# Minibinder substitutions against a PBCV-specific basic adaptor domain-containing protein

Target, a PBCV-specific basic adaptor domain-containing protein from Phycodnaviridae: MTTLYSMVVHLYKLKSGPKKFKAEFIDDKTKKKVKTVQFGARGYEDYTIHKDPERYRRYKDRHREKENWTRAGRHTAGFWSRWLLWSDPSFSKALKITEDKLGDKIVYKH

Starting minibinder: MSNGPVTQEDIDFLRRALRQLGDRKDEISARTPVSPEDEAEYAELFAISRRLREALARFKRQLA

Computed backbone of the complex, before any changes:
Amino acid sequence: MTTLYSMVVHLYKLKSGPKKFKAEFIDDKTKKKVKTVQFGARGYEDYTIHKDPERYRRYKDRHREKENWTRAGRHTAGFWSRWLLWSDPSFSKALKITEDKLGDKIVYKH
Amino acid sequence: MSNGPVTQEDIDFLRRALRQLGDRKDEISARTPVSPEDEAEYAELFAISRRLREALARFKRQLA
Repeated sequence: MTTLYSMVVHLYKLKSGPKKFKAEFIDDKTKKKVKTVQFGARGYEDYTIHKDPERYRRYKDRHREKENWTRAGRHTAGFWSRWLLWSDPSFSKALKITEDKLGDKIVYKH
Repeated sequence: MSNGPVTQEDIDFLRRALRQLGDRKDEISARTPVSPEDEAEYAELFAISRRLREALARFKRQLA
């Protein structure tokens, strides 16, 4: 299935504040920002940091009941945390996984 | 339908149902890509899970 529209998501690692990351959804045609999602609580280790499979399993069990991890949930912190921070112990692989789940291009700004 | 007070067996049943729904949701969300049909099933499972979690919370309060 091919869409006629796509977004480009600018992903930022935030240097301060309560969240570690920000995703800005940019309409590729108009270049306007249409949505912002902040995610990843600062001070807590995610899977790309701790790399512990048991903490990963517990994360999934805790969150799957309340969060939508499909593309329909892409504007929620839960979706981004699940795929970028809790899908693979390698951040670069998790970024690719997130891009595949999202279906939109991600431009990582640092 | 239960005609008597909530029991631990009722709570255990809801926990098992939630685990099964969660396992199915995990299976669906792990696909790349997720088809429109799979997305619809996921949304339904999510809605059912929400209702079961609300019931579980009520049951736990009644048993306590």

All structures and binding effects here are computed predictions, not laboratory measurements.

## Step 1: p.Asp23His, p.Asp26Glu, p.Phe46Gln

This variant's predicted affinity rises far above that of the starting design. In the binder's first helix, His23 trades aspartate's salt bridge with target Arg64 for a hydrogen bond and packing. The longer Glu26 keeps its predecessor's salt bridge to Arg64, adds one to target Lys60, and lies against both residues and target Trp69.

In the second helix, Phe46 rests on target Lys66 and Glu67, whereas Gln46 only grazes them. Binder Lys25 gains hydrogen bonds to the target backbone at Glu65 and Glu67, while binder Gly22, Glu39 and Arg53 lose contacts. No substitution can be credited alone, and all three carry forward.

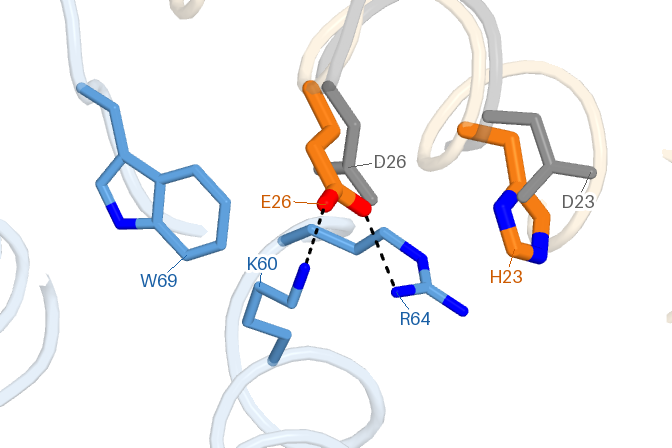
p.Asp26Glu and p.Asp23His near target Lys60, Arg64 and Trp69, with old side chains gray, new ones orange and target residues blue. These views use one predicted model apiece and draw its polar contacts as dashes; only those that persist from model to model count as bonds in the text.

## Step 2: p.Val34Leu

The p.Val34Leu variant is a stronger predicted binder than the best design so far. Val34, in the loop between the binder's helices, has no steady target contact; leucine reaches target Thr70, plausibly through its extra length. Binder Gln46 and Ser49 also gain hydrogen bonds to the target backbone at Lys66 and Glu65, respectively. Leu34 carries forward.

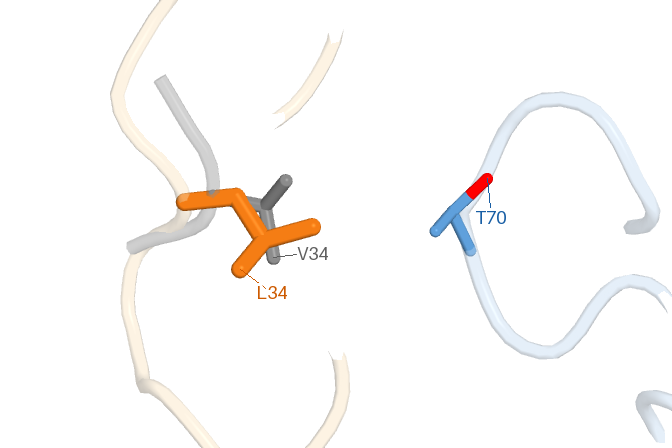
p.Val34Leu beside target Thr70.

## Step 3: p.Lys25Asn, p.Glu26Gly, p.Arg53Glu

Compared with the best design so far, these substitutions produce far looser predicted binding. No reliable complex emerges. They remove the lysine that bonds to the target backbone at Arg64, Glu65 and Glu67, strip away the Glu26 salt bridges, and reverse the charge of a second-helix residue resting on target Lys66. Their separate effects are unknown, and none is kept.

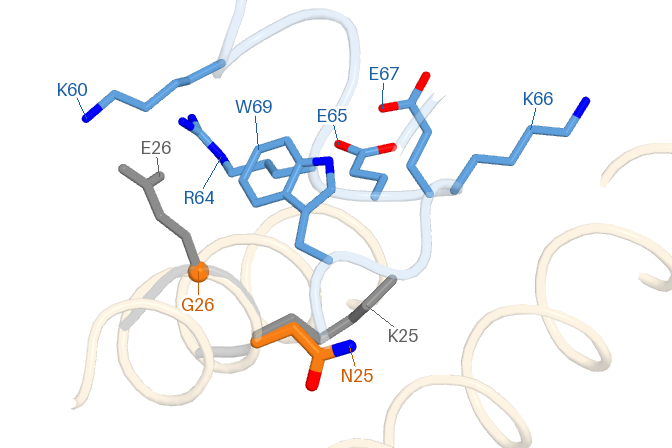
p.Glu26Gly and p.Lys25Asn, overlaid on the earlier pose, near target Lys60, Arg64 to Glu67, and Trp69.

## Step 4: p.Leu18Ala, p.Lys25Arg, p.Ala30Val

All told, this variant is predicted to bind the target far more weakly. Along the first helix, position 18 stays marginal to the interface and Arg25 preserves lysine's hydrogen bonds. Val30 loses alanine's backbone hydrogen bond to target Lys101, and the bonds from binder Gln46 and Ser49 to the target backbone vanish. Branched valine may fit poorly at the helix end, but its effect is not isolated. The set is dropped.

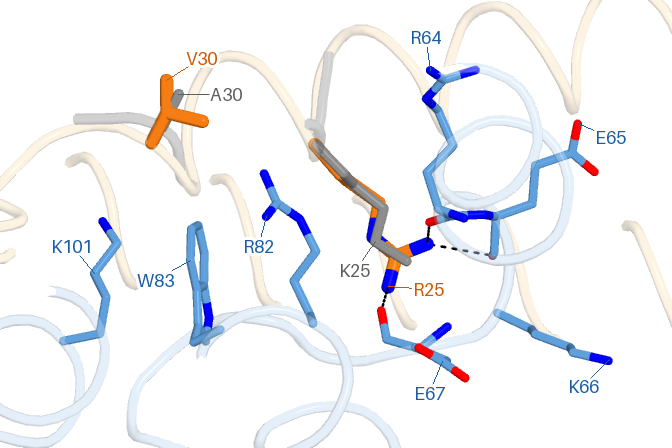
p.Lys25Arg and p.Ala30Val near target Arg64 to Glu67, Trp83 and Lys101.

## Step 5: p.Glu26Leu

The p.Glu26Leu variant's computed affinity sinks far below that of the best design so far. Leucine still lies against target Arg64 and Trp69, but loses touch with Lys60 and cannot form salt bridges. Packing apparently cannot replace an acid beside these basic residues, so Glu26 stays.

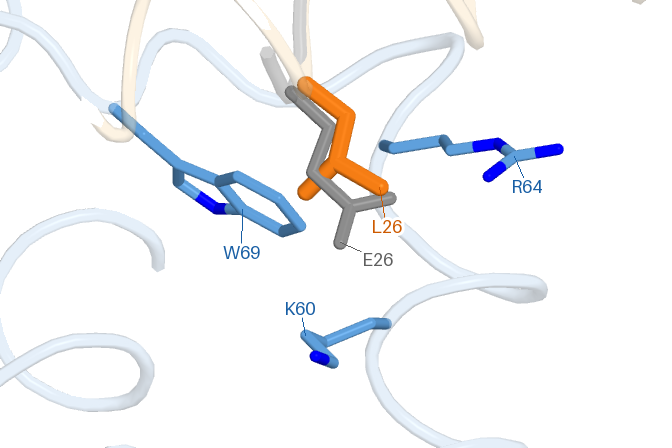
p.Glu26Leu beside target Lys60, Arg64 and Trp69.

## Step 6: p.His23Glu, p.Glu26Asp, p.Tyr42Phe

This variant is expected to be a far weaker binder than the best design so far. Its placement on the target is uncertain. Binder Tyr42, in the second helix, hydrogen-bonds to the target backbone at Glu67 and Trp69, and phenylalanine lacks the necessary hydroxyl. Both partners of target Arg64 change too, so the loss cannot be pinned on that hydroxyl. All three are discarded.

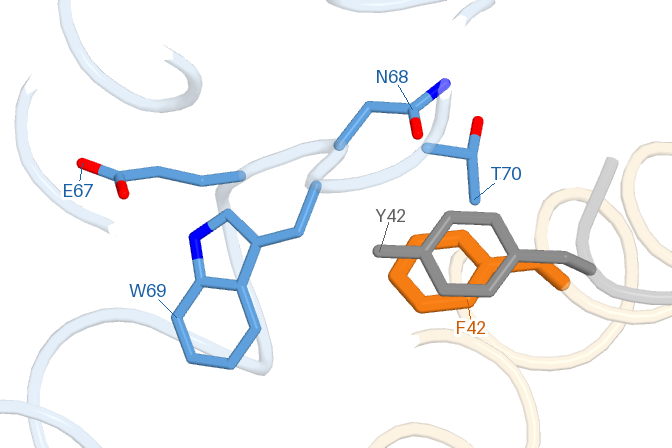
p.Tyr42Phe beside target Glu67, Asn68, Trp69 and Thr70.

## Step 7: p.His23Glu, p.Tyr42Glu, p.Arg53Gln

Together, these substitutions produce much looser modelled binding than the best design so far. There is no trustworthy pose to inspect. Glu42 lacks the ring that sits against target Asn68 and Thr70, and its carboxylate is a poor hydrogen-bond donor. The changes at 23 and 53 may also contribute, and none is retained.

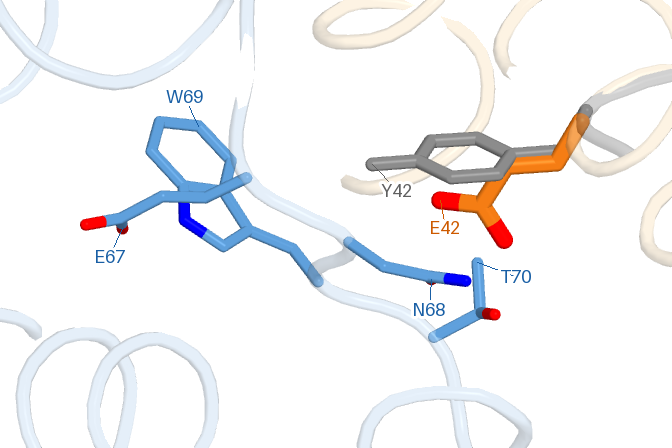
p.Tyr42Glu, overlaid on the earlier pose, beside target Glu67 to Thr70.

## Step 8: p.Tyr42Arg

Overall, the p.Tyr42Arg variant is predicted to bind far more weakly. This substitution alone leaves the complex without a dependable pose. Arginine can donate hydrogen bonds, so the target loop probably also needs tyrosine's shape or neutrality. Tyr42 stays.

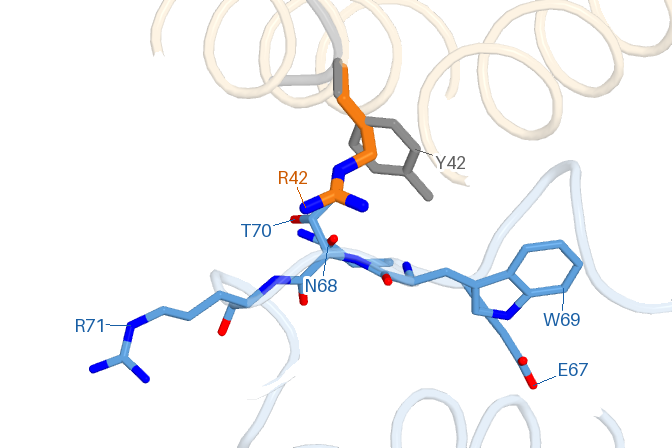
p.Tyr42Arg, overlaid on the earlier pose, beside target Glu67 to Arg71.

## Step 9: p.Gly22Arg, p.Glu26Asp, p.Ser49Arg

This variant's expected affinity falls far below that of the best design so far. No convincing binding mode is found. Bulky arginines replace first-helix Gly22, which skims target Arg64 and Glu65, and second-helix Ser49, which bonds to the Glu65 backbone. Crowding is plausible, as is the shorter reach of Asp26. The set is dropped.

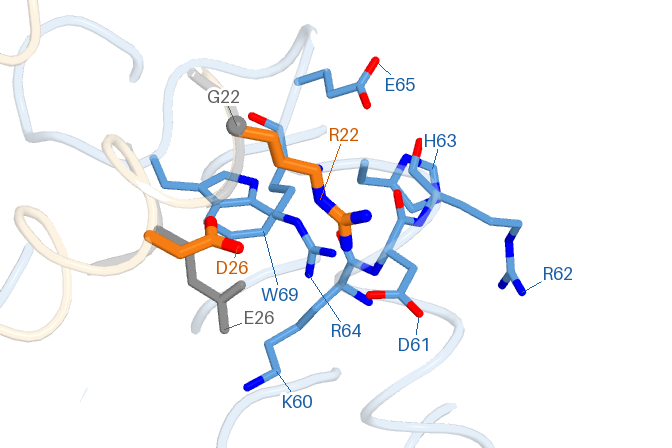
p.Glu26Asp and p.Gly22Arg, overlaid on the earlier pose, near target Lys60 to Glu65 and Trp69.

## Step 10: p.Ser29Thr

The p.Ser29Thr variant is a far weaker predicted binder than the best design so far. Near the end of the first helix, threonine keeps serine's contact with target Trp69 and backbone bond to Lys101, and adds contact with Trp83. However, binder Ala30, Gln46 and Ser49 lose hydrogen bonds. The extra methyl group may shift the binder in a snug site. Ser29 stays.

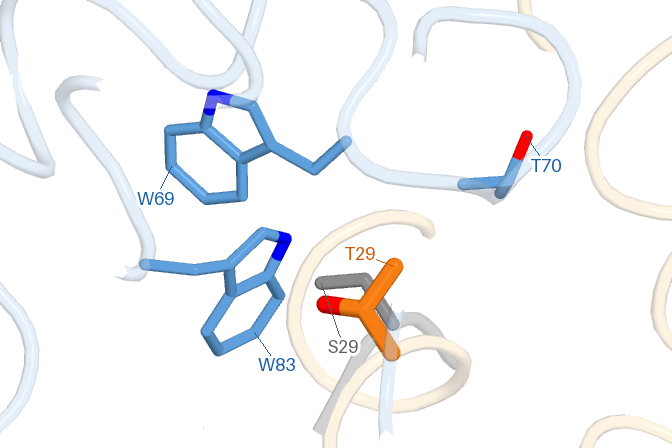
p.Ser29Thr beside target Trp69, Thr70 and Trp83.

## Step 11: p.Tyr42Met

Against the best design so far, p.Tyr42Met produces far looser computed binding. Methionine still rests on target Asn68 and Thr70 but loses tyrosine's hydrogen bonds to Glu67 and Trp69. Binder Lys25 and Glu26 shed contacts too. Alongside the arginine result, this suggests that the site needs packing and a well-placed donor together. Tyr42 is retained.

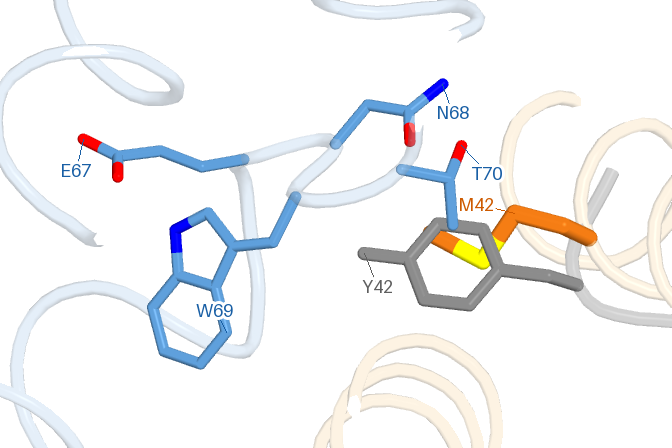
p.Tyr42Met beside target Glu67 to Thr70.

## Step 12: p.Ser49Gly

On balance, the p.Ser49Gly variant is predicted to bind about as well as the best design so far. Serine's hydrogen bond to the target Glu65 backbone disappears, as do bonds from binder Lys25 and Gln46. Binder Arg53 gains a salt bridge to Glu65, which may compensate. With no clear gain, Ser49 stays.

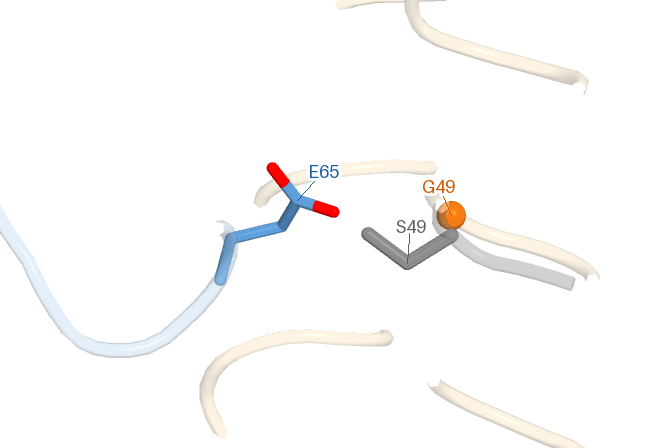
p.Ser49Gly beside target Glu65.

## Step 13: p.Arg53Asn

The p.Arg53Asn variant's predicted affinity drops below that of the best design so far. Arginine lies against target Lys66, which the shorter asparagine scarcely reaches, and binder Ser49 loses its hydrogen bond. The lost packing is a likely cause, and Arg53 stays.

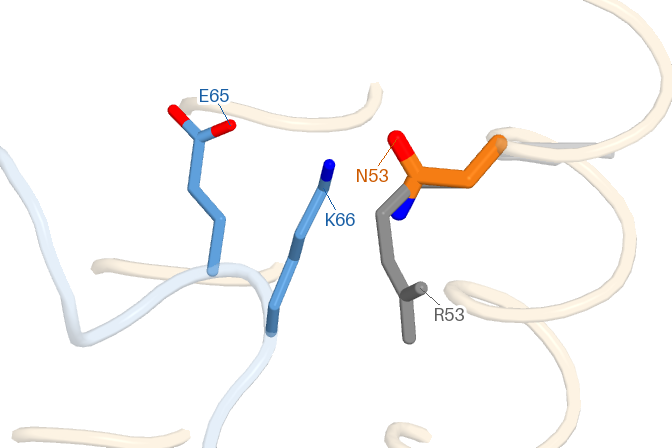
p.Arg53Asn beside target Glu65 and Lys66.

## Step 14: p.Glu26Pro

The p.Glu26Pro variant is modelled as a far weaker binder than the best design so far. It has no reliable pose. Proline removes the charge that pairs with target Lys60 and Arg64, and may also distort the first helix. It is discarded.

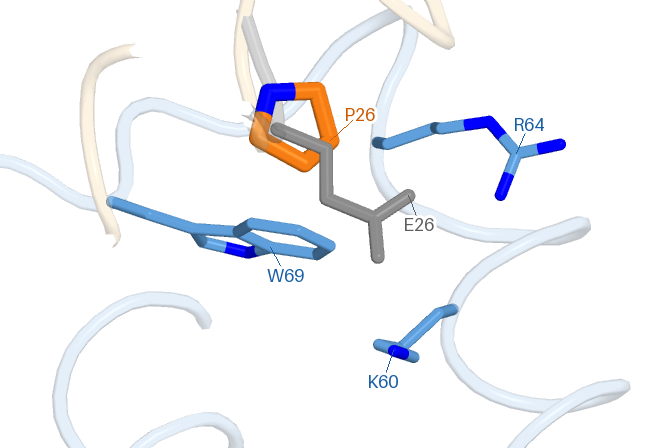
p.Glu26Pro, overlaid on the earlier pose, beside target Lys60, Arg64 and Trp69.

## Step 15: p.Arg19Lys

Compared with the best design so far, p.Arg19Lys produces roughly equivalent predicted binding. Either side chain at this first-helix position only brushes target Glu65, so exchanging one positive residue for another presumably changes little. Arg19 stays.

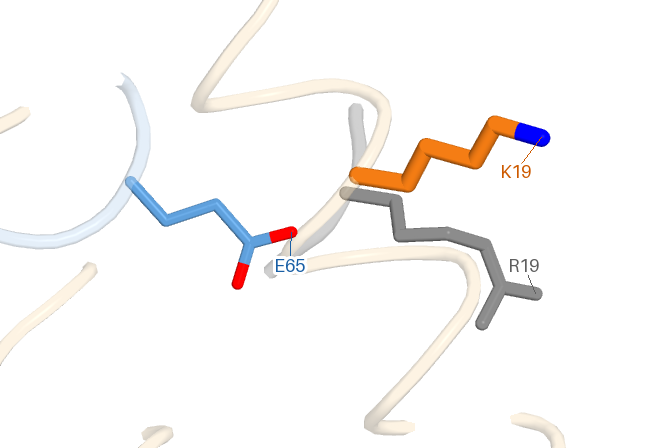
p.Arg19Lys near target Glu65.

## Step 16: p.Gln46Lys

All told, the p.Gln46Lys variant is expected to bind far more weakly. Lysine keeps contact with target Asn68 but loses glutamine's hydrogen bond to the Lys66 backbone, while binder Lys25 and Ser49 also lose bonds. A neutral amide seems better suited to this spot than a positive charge. Gln46 stays.

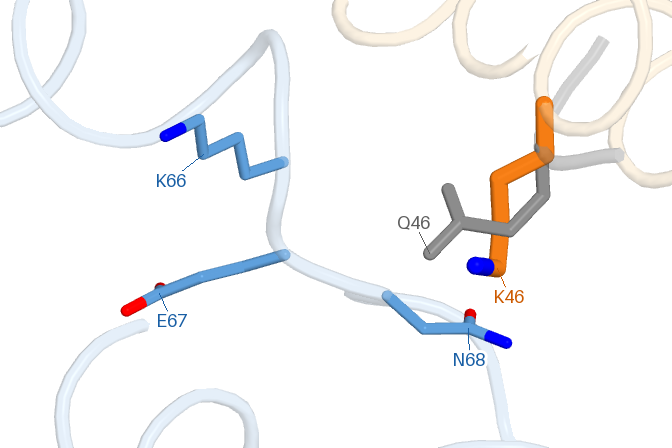
p.Gln46Lys beside target Lys66, Glu67 and Asn68.

## Step 17: p.His23Asp

This reversion's computed affinity sinks below that of the best design so far. Aspartate restores the salt bridge to target Arg64 but gives up histidine's packing, and binder Glu26 now sits near the like-charged target Asp61. Ring contact with Arg64 appears more useful than another acid. His23 stays.

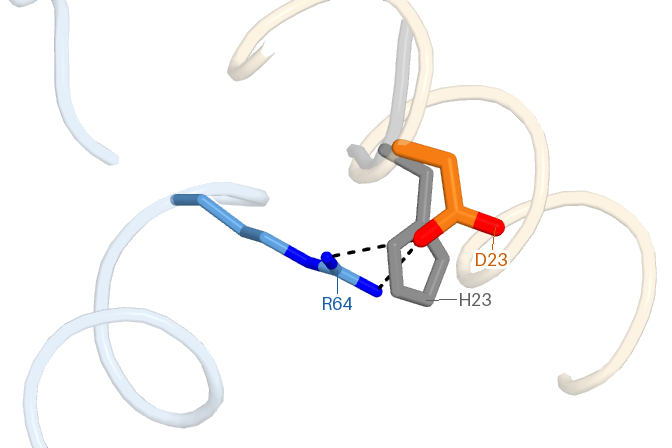
p.His23Asp beside target Arg64.

## Step 18: p.Arg19His, p.Gly22Gln, p.Arg53Trp

This variant is a far weaker predicted binder than the best design so far. Its position on the target is unresolved. Gln22 adds a side chain near target Arg64 and Glu65, Trp53 adds bulk by Lys66, and His19 alters a marginal contact. The old contacts do not reveal which matters, and none is kept.

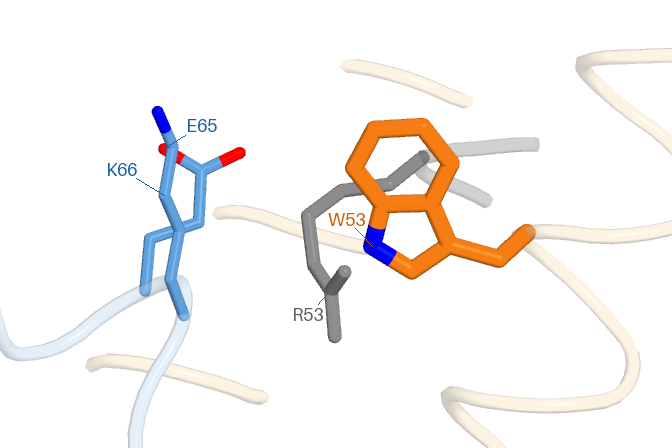
p.Arg53Trp beside target Glu65 and Lys66.

## Step 19: p.Arg53His

Relative to the best design so far, p.Arg53His produces about equivalent modelled binding. Histidine preserves the packing against target Lys66 and adds a hydrogen bond to Glu65. Taken with the asparagine result, this suggests that reaching Lys66 matters more than a full positive charge. Arg53 is retained.

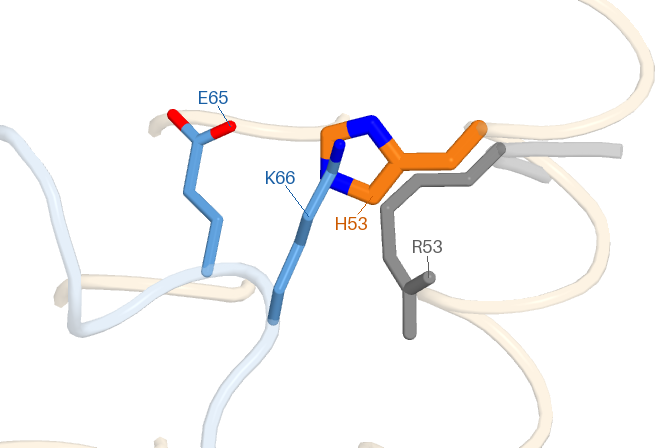
p.Arg53His beside target Glu65 and Lys66.

## The final design

The best design overall comes from step 2 and carries p.Asp23His, p.Asp26Glu, p.Val34Leu and p.Phe46Gln. It is predicted to bind far more strongly than the starting design, with a confidently modelled interface.

Final sequence: MSNGPVTQEDIDFLRRALRQLGHRKEEISARTPLSPEDEAEYAELQAISRRLREALARFKRQLA

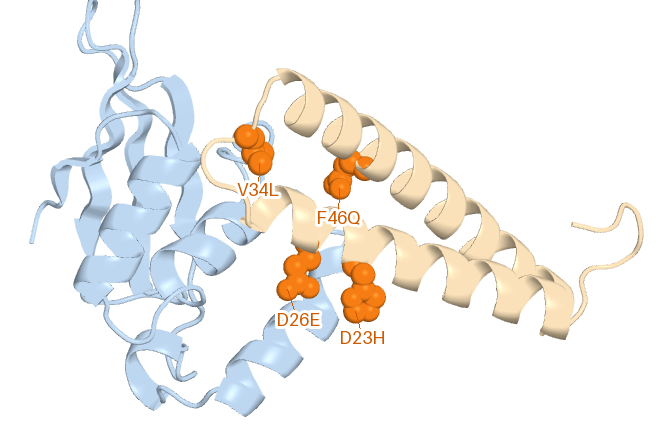
The whole final complex, with the target pale blue, the binder pale orange and side chains that differ from the start as orange spheres.

## What this target wants from a binder

On the binder's first helix, the predictions favor a long acidic side chain at 26 for target Lys60 and Arg64, with histidine at 23 against Arg64. Lys25 supplies hydrogen bonds to the target backbone. Small Ser29 sits by target Trp69, and the backbone of binder residues 29 to 31, together with Thr32, engages target Lys101.

For the target stretch from Glu65 to Thr70, they favor tyrosine's ring and hydroxyl at binder position 42, neutral glutamine at 46, leucine at 34, and arginine or histidine at 53. Lysine at 19 and glycine at 49 are tolerated.

The predictions argue against losing the acid at 26, replacing Tyr42, or placing aspartate at 23, threonine at 29, lysine at 46 or asparagine at 53. Larger residues at 22, 30 and 49 also warrant caution, although they appear only in combination with other substitutions.